User: I have a nanobody designed against an SH3b domain-containing protein from Lactobacillus psittaci. How does it sit?

Target: MPRFDISVNEILKVTNKQGLKVYSSPNGDGKLTGQVLPYGSSWKVSRELNNGYLWLKVGTNQWIIGYENELNK

Nanobody: EVQLVESGGGLVQPGGSLRLSCAASGFTISSYTMAWFRQAPGKEREFVAESRDSGNTHYGASVVGRFTMSRDDSKNTVYLQMNSLRAEDTAVYYCAASSSGFGFNSIDYWGQGTLVTVSS

The predicted pose of the binder on its target:
């Protein structure tokens, strides 16, 4: 996958039945915040960043890993 | 066999315009995120534009306001209208398709590329 970092205006629907874990940043020093985006919920995405994994920004210090939304459908 | 075939590349002067096409065969683009990437000599492949199946489009910062991506699902084809071209836009332009969930979890298919040269 090519690396990229783009500003977007998209809606993410959570399709992982276990929800999506939220991280504080998209890099190696990011930590789980303890928030889980519930299955079936919808979230605004303002930034898509691929740095080896696809990361989606849903808020300030709130990032999810995109491929996790392909799991547990 | 799946193919993405780009066309429309060529030599153009700075300030000029080109329109690229990417014809898909072997699959239907309607449920795919379609994208354009480019690669200049000695550089990594760079995101240019994407078109979601929803109709939403997004652009790389270096091309926003100058390039417009569109799709025609009835012709199974996507386009990139490139205006106000600069020398820095010189690259091989690649069409890409992703059926993965939100955004670009992975690229399923790549085209062969079409060369755009911007030179006076």
């Amino acid at each position: 996958m090519p690396r990229f970092d783009i500003s977007v205006n998209e809606i993410l629907k959570v399709t992982n039945k276990q929800g999506l874990k939220v991280y504080s940043s998209p890099n190696g020093d990011g930590k789980l915040t303890g928030q889980v985006l519930p299955y079936g919920s919808s979230w605004k995405v303002s930034r898509e960043l691929n740095n080896g994994y696809l990361w989606l920004k849903v808020g300030t210090n709130q990032w999810i890993i995109g491929y996790e939304n392909e799991l547990n459908k | 066999e799946v193919q993405l075939v780009e066309s429309g590349g060529g030599l153009v002067q700075p300030g000029g315009s080109l329109r690229l096409s990417c014809a898909a065969s072997g699959f239907t683009i309607s449920s795919y995120t379609m994208a354009w990437f480019r690669q200049a000599p000695g550089k990594e492949r760079e995101f240019v534009a994407e078109s979601r199946d929803s109709g939403n489009t997004h652009y790389g910062a270096s091309v926003v306001g100058r390039f417009t991506m569109s799709r025609d699902d009835s012709k199974n084809t996507v386009y990139l209208q490139m205006n106000s071209l600069r020398a820095e836009d010189t690259a091989v332009y690649y069409c890409a398709a992703s059926s993965s969930g939100f955004g670009f979890n992975s690229i399923d298919y790549w085209g062969q590329g079409t060369l755009v040269t911007v030179s006076s």

Expert: Numbering runs sequentially along each chain. Binder CDR2 faces an acidic patch: Arg52 forms a salt bridge with target Glu48, while Asn56 and His58 meet target Glu10. In CDR3, Phe102 lies against target Ile11, Leu12, Val45 and Leu56. Framework residues cover target Pro2, Phe4 and Ile6. All structures and binding effects here are computed, not measured.

User: Is Arg52Tyr/Gly103Ser worth synthesizing for tighter binding?

Expert: No, it is predicted to bind far worse, with no reliable pose. Tyrosine cannot replace the salt bridge to target Glu48, and serine may crowd target Glu48 and Leu54, which glycine only grazes. The starting design remains the baseline.

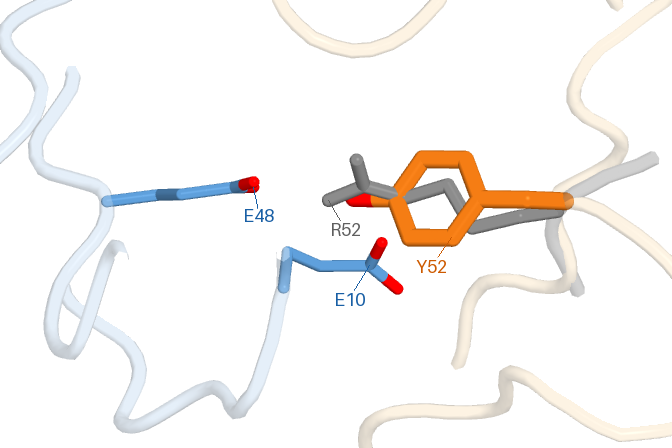
Arg52Tyr overlaid on the earlier pose near target Glu10 and Glu48, with the old side chain gray, the new orange and target residues blue. Dashes in these pictures mark polar contacts in a single prediction; a bond that most other predictions lack is treated as absent in the text.

User: Does Gly101Tyr/Phe104Leu/Asn105Met push affinity up or down?

Expert: Up, by a large predicted margin, making this the baseline. Tyr101 packs against target Glu70, replacing a backbone hydrogen bond. Leu104 leaves target Met1, keeps Phe4 and adds a backbone hydrogen bond to target Asn50. Met105 trades a hydrogen bond to target Tyr67 for packing across Leu54, Gly66, Tyr67 and Glu70. Broader nonpolar contact may explain the gain, though no mutation is isolated.

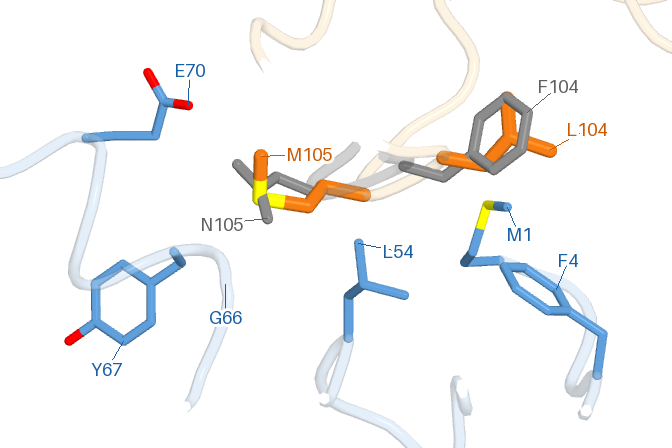
Asn105Met and Phe104Leu with target Met1, Phe4, Leu54 and Tyr67.

User: Is Tyr59Leu/Leu104Val likely to hurt the interaction?

Expert: Yes, badly: predicted binding drops and the placement becomes uncertain. Binder Tyr59 only brushes target Ile6, so I suspect the shorter valine falls short of target Phe4, but either could matter.

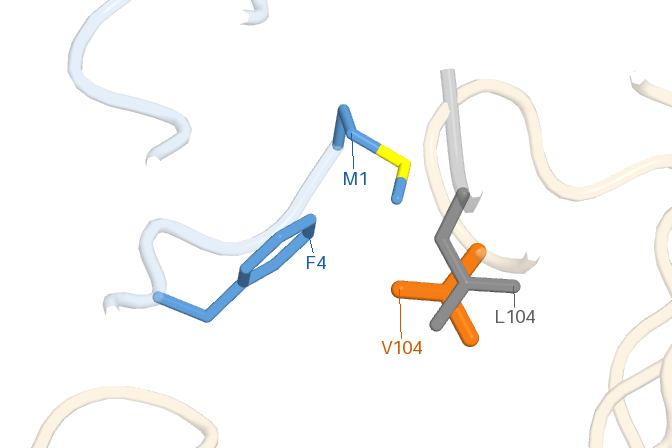
Leu104Val near target Met1 and Phe4.

User: I'm planning His58Gln/Ile107Met. What happens to binding?

Expert: Predicted binding decreases sharply, and no dependable pose emerges. His58 rests on target Val8 and Glu10 and hydrogen-bonds to the Asn9 backbone, while Ile107 touches target Met1. The more flexible replacements may hold these contacts poorly.

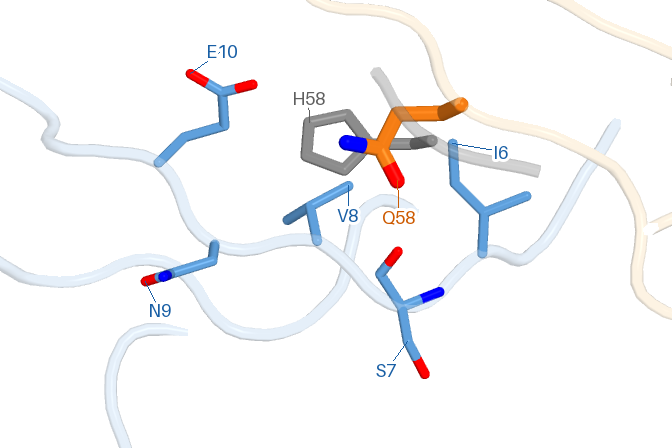
His58Gln beside target Val8, Asn9 and Glu10.

User: What happens if we go with Met105Tyr?

Expert: Binding gets much weaker in the prediction. Tyrosine keeps target Leu54 and Tyr67 but loses Gly66 and Glu70. Binder Phe102 also leaves target Ile11, and Leu104 loses its hydrogen bond, suggesting that the rigid ring displaces the loop.

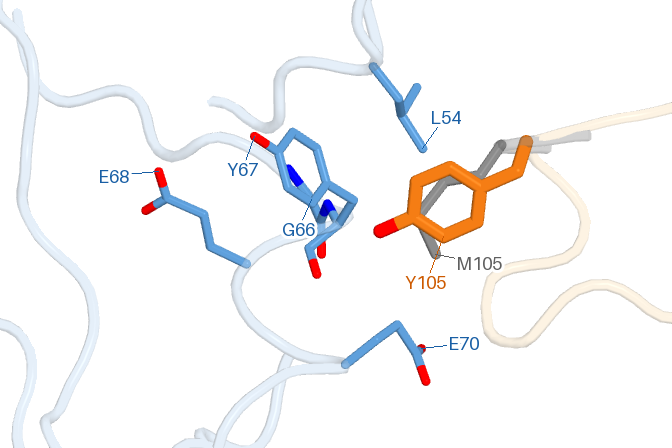
Met105Tyr among target Leu54, Gly66, Tyr67 and Glu70.

User: Claim: Asn56His/His58Ser/Phe102Lys binds better than the baseline. Agree or disagree?

Expert: Disagree; it is expected to bind far worse and finds no convincing pose. Both CDR2 mutations alter hydrogen-bonding partners of target Asn9 and Glu10, while lysine brings charge to the nonpolar patch around target Leu12 and Leu56.

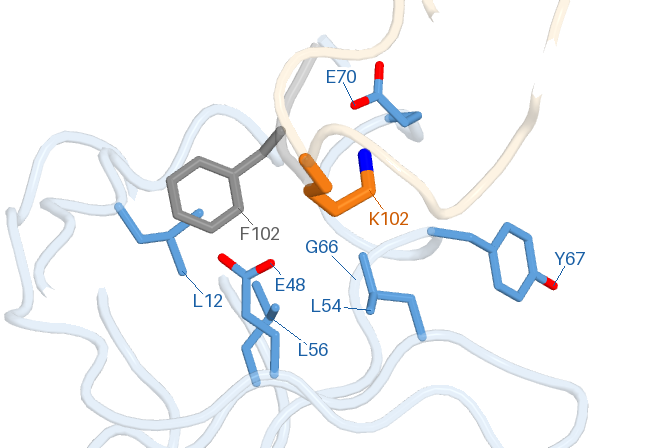
Phe102Lys overlaid on the earlier pose near target Leu12, Glu48 and Leu56.

User: Is Ser54Asn/Ser106Asn worth synthesizing?

Expert: Yes, it is predicted to bind better and becomes the baseline. Binder Ser54 hardly reaches target Glu10, whereas the longer Asn54 hydrogen-bonds to it. Position 106 only skims target Met1 either way, so the new bond is the likelier, though unproven, cause.

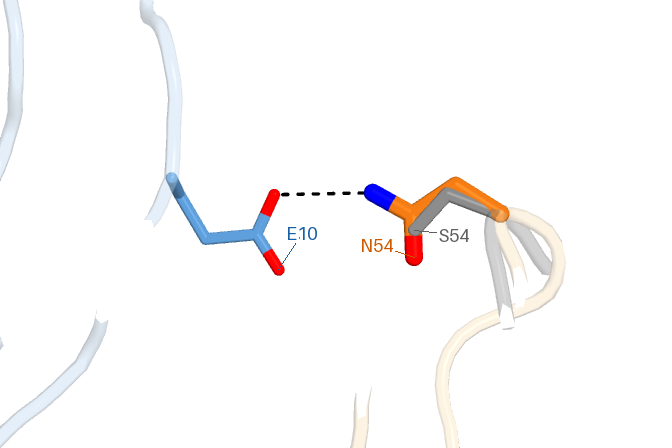
Ser54Asn beside target Glu10.

User: Does Arg52Lys/Phe102Trp move affinity up or down?

Expert: Down, by the prediction. Arg52 now forms salt bridges with target Glu10 and Glu48; lysine, lacking its broad guanidinium group, keeps only the Glu48 bridge. Tryptophan retains phenylalanine's contacts and adds target Glu48. Binder Tyr101 shifts from target Glu70 to Glu10, and binder Asn54 and Asn56 lose hydrogen bonds, so the polar network appears disturbed.

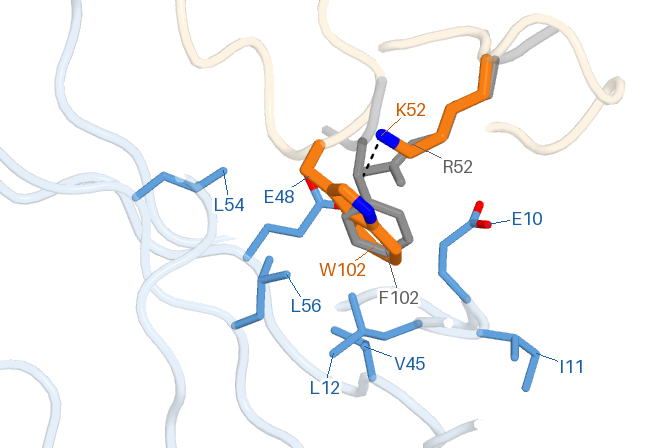
Phe102Trp and Arg52Lys with target Glu10, Leu12, Glu48 and Leu56.

User: Would Arg52His/Asn54Arg/Phe102Tyr hurt the interaction?

Expert: Yes, severely, according to the prediction, which settles on no clear pose. Histidine is short and mostly neutral, probably a poor partner for target Glu10 and Glu48. Arg54 supplies charge from another position, and Tyr102 adds a hydroxyl to a largely nonpolar patch; their separate effects are unknown.

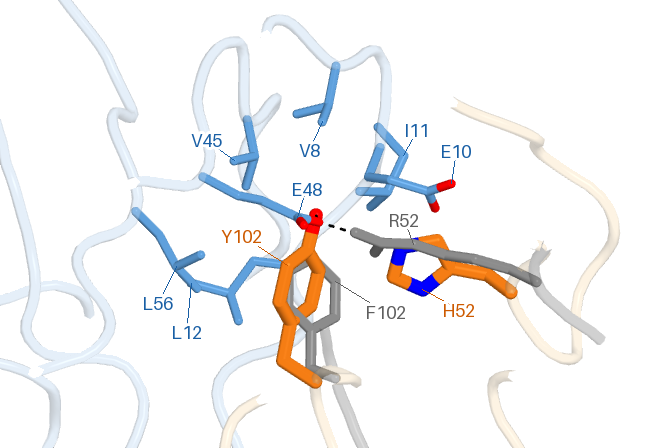
Phe102Tyr and Arg52His with target Glu10, Leu12, Val45 and Glu48.

User: Suppose I introduce Leu104Phe. What happens?

Expert: Computed binding decreases greatly. The restored ring lies on target Tyr67 instead of Phe4. Binder Tyr101 loses target Glu70, and Phe102 loses target Ile11 and Val45. In this version of the loop, leucine seems the better fit.

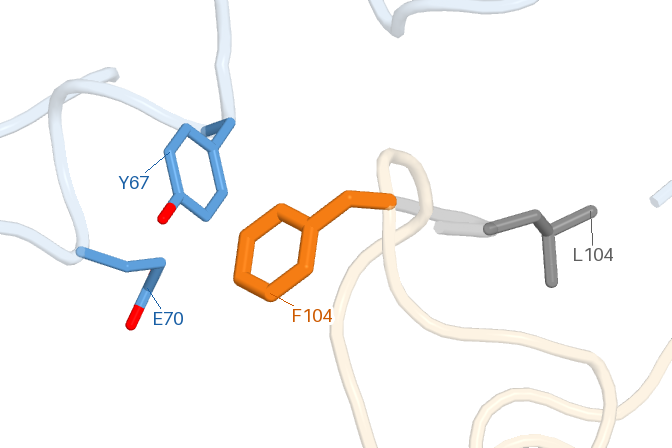
Leu104Phe near target Tyr67 and Glu70, with the old binder overlaid on the new pose.

User: What if we go with Tyr101Phe/Leu104Ala?

Expert: Binding is modelled as far weaker, without a trustworthy pose. Phe101 keeps the ring that meets target Glu70, losing only a hydroxyl, while alanine is probably too short to reach target Phe4. That echoes the valine trial, though neither isolates the shortening.

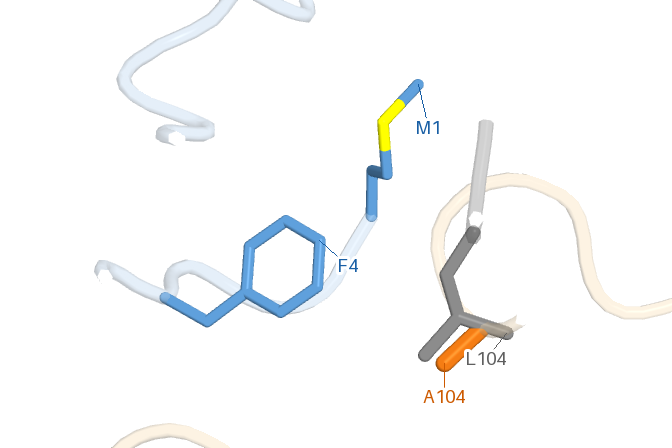
Leu104Ala near target Met1 and Phe4.

User: Claim: Arg52Ile/Asp53Ser/His58Leu beats the baseline. Agree or disagree?

Expert: Disagree; predicted binding is far worse, and the pose is unresolved. Binder Asp53 has no consistent target contact, but the nonpolar side chains at 52 and 58 cannot reproduce the salt bridges to target Glu10 and Glu48 or the hydrogen bond to Asn9.

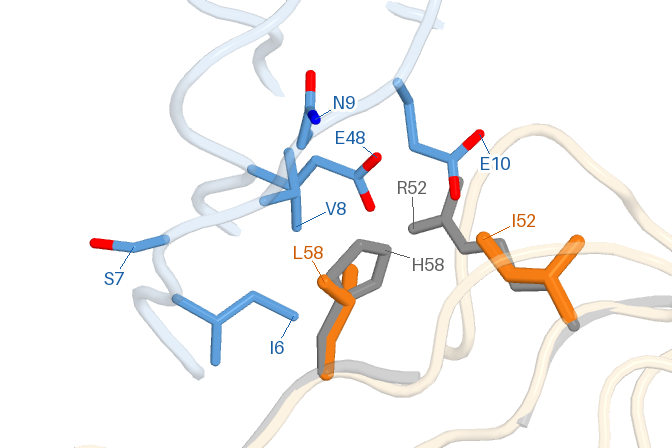
His58Leu and Arg52Ile overlaid on the earlier pose near target Val8, Asn9, Glu10 and Glu48.

User: Is Asn56Ser/Tyr101Arg/Gly103Ala worth making?

Expert: No, it is expected to bind worse. Ser56 still hydrogen-bonds to target Glu10 but loses the packing there and the bond to the Asn9 backbone. Arg101 gives up target Glu70 despite its opposite charge. Ala103 gains contact with target Glu48, while framework Phe47 loses target Phe4.

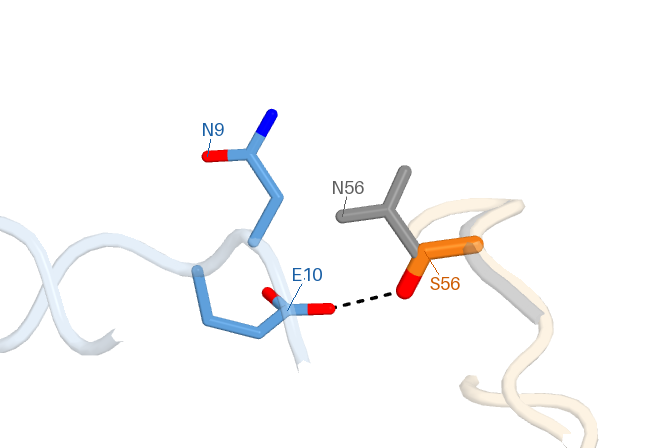
Asn56Ser beside target Asn9 and Glu10.

User: Does Phe102Pro send affinity up or down?

Expert: Up, in the prediction, and it becomes the baseline. Proline keeps target Leu12 and Leu56, adds Gly66, and gives up Glu10, Ile11 and Val45. Binder Tyr101 loses target Glu70, and Met105 loses target Gly66. The contacts don't explain the gain; perhaps proline stiffens the loop in a suitable shape.

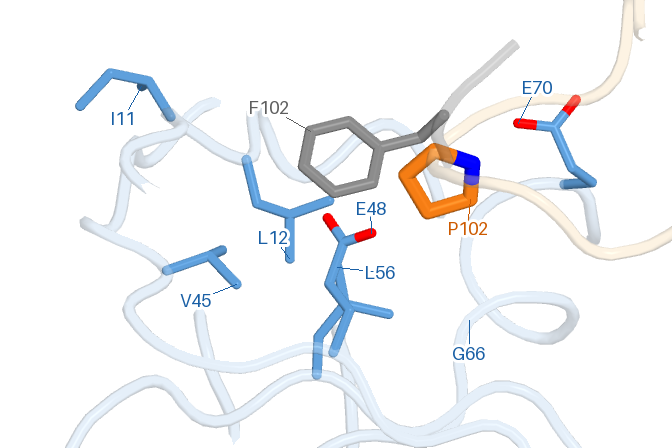
Phe102Pro among target Leu12, Val45, Leu56 and Gly66.

User: Is Arg52His/Asn54Tyr/Pro102Ser likely to hurt?

Expert: Yes, a large loss is predicted, with no secure placement. The mutations remove the arginine pairing with target Glu10 and Glu48, replace an amide bonded to Glu10, and put a flexible polar residue by target Leu12 and Leu56. Any could contribute.

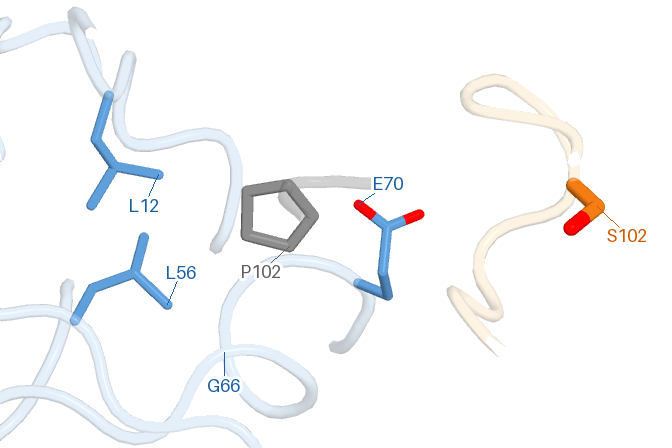
Pro102Ser overlaid on the earlier pose near target Leu12, Leu56 and Gly66.

User: I'm planning Ile107Asn. What happens to binding?

Expert: It decreases steeply in the prediction. Isoleucine packs against target Met1, whereas asparagine merely grazes Pro2. Binder Pro102 slips from target Leu12 and Gly66 toward Leu54, and Leu104 loses its bond to target Asn50. This nonpolar contact may anchor the loop.

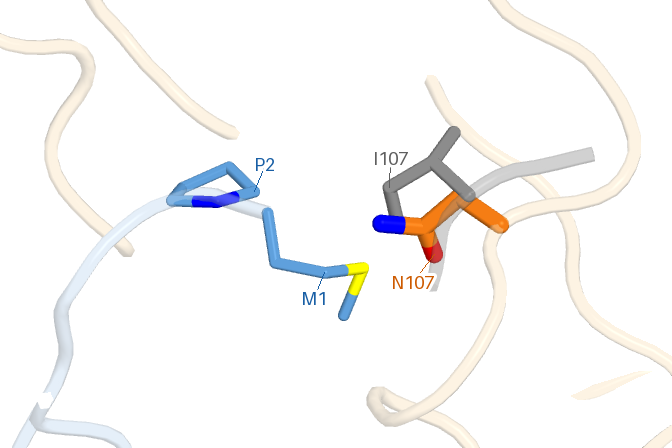
Ile107Asn near target Met1 and Pro2.

User: What happens if we go with Asn56Tyr/Asn106Ala?

Expert: Expected binding gets far weaker, and the pose is in doubt. Binder Asn106 scarcely meets target Met1, so the likelier cause is a bulky ring replacing the amide that bonds to target Asn9 and Glu10. The baseline stands.

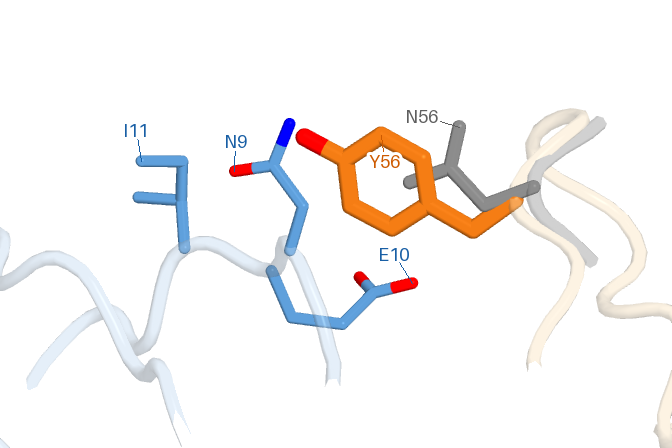
Asn56Tyr overlaid on the earlier pose near target Asn9, Glu10 and Ile11.

User: Which design is best overall, and what does this target want?

Expert: The best carries Ser54Asn/Gly101Tyr/Phe102Pro/Phe104Leu/Asn105Met/Ser106Asn. It has a confident modelled interface and is predicted to bind far better than the start.

Final sequence: EVQLVESGGGLVQPGGSLRLSCAASGFTISSYTMAWFRQAPGKEREFVAESRDNGNTHYGASVVGRFTMSRDDSKNTVYLQMNSLRAEDTAVYYCAASSSYPGLMNIDYWGQGTLVTVSS

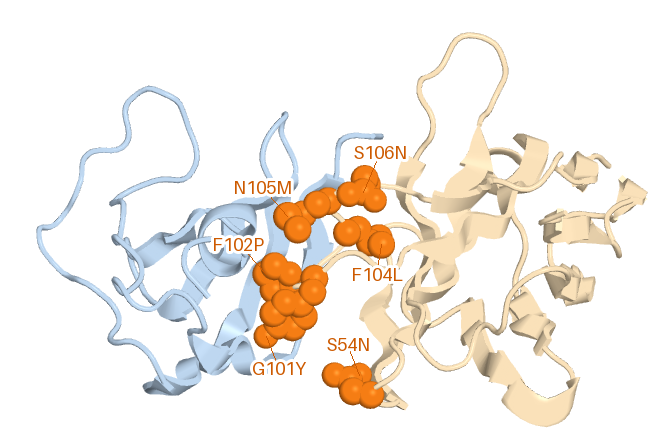
The whole final complex, with the target pale blue, the binder pale orange and side chains differing from the start as orange spheres.

The predictions favor a polar CDR2: Arg52 pairing with target Glu10 and Glu48, Asn54 and Asn56 donating hydrogen bonds to Glu10, and His58 meeting the target's Asn9 backbone. Every variant replacing binder Arg52, Asn56 or His58 fares worse, though always alongside other mutations.

In CDR3, they favor moderately sized nonpolar side chains: Pro102 on target Leu12 and Leu56, Leu104 on target Phe4, Met105 on target Leu54 and Tyr67, and Ile107 on target Met1. Framework Phe37, Arg45, Phe47 and Trp110 cover the target's N-terminal stretch, and framework Glu44 pairs with target Arg3, though none is varied.

The clearest things to avoid, by these predictions, are aromatic rings at binder positions 104 and 105 and polar asparagine at 107. Shortening Leu104 also looks risky.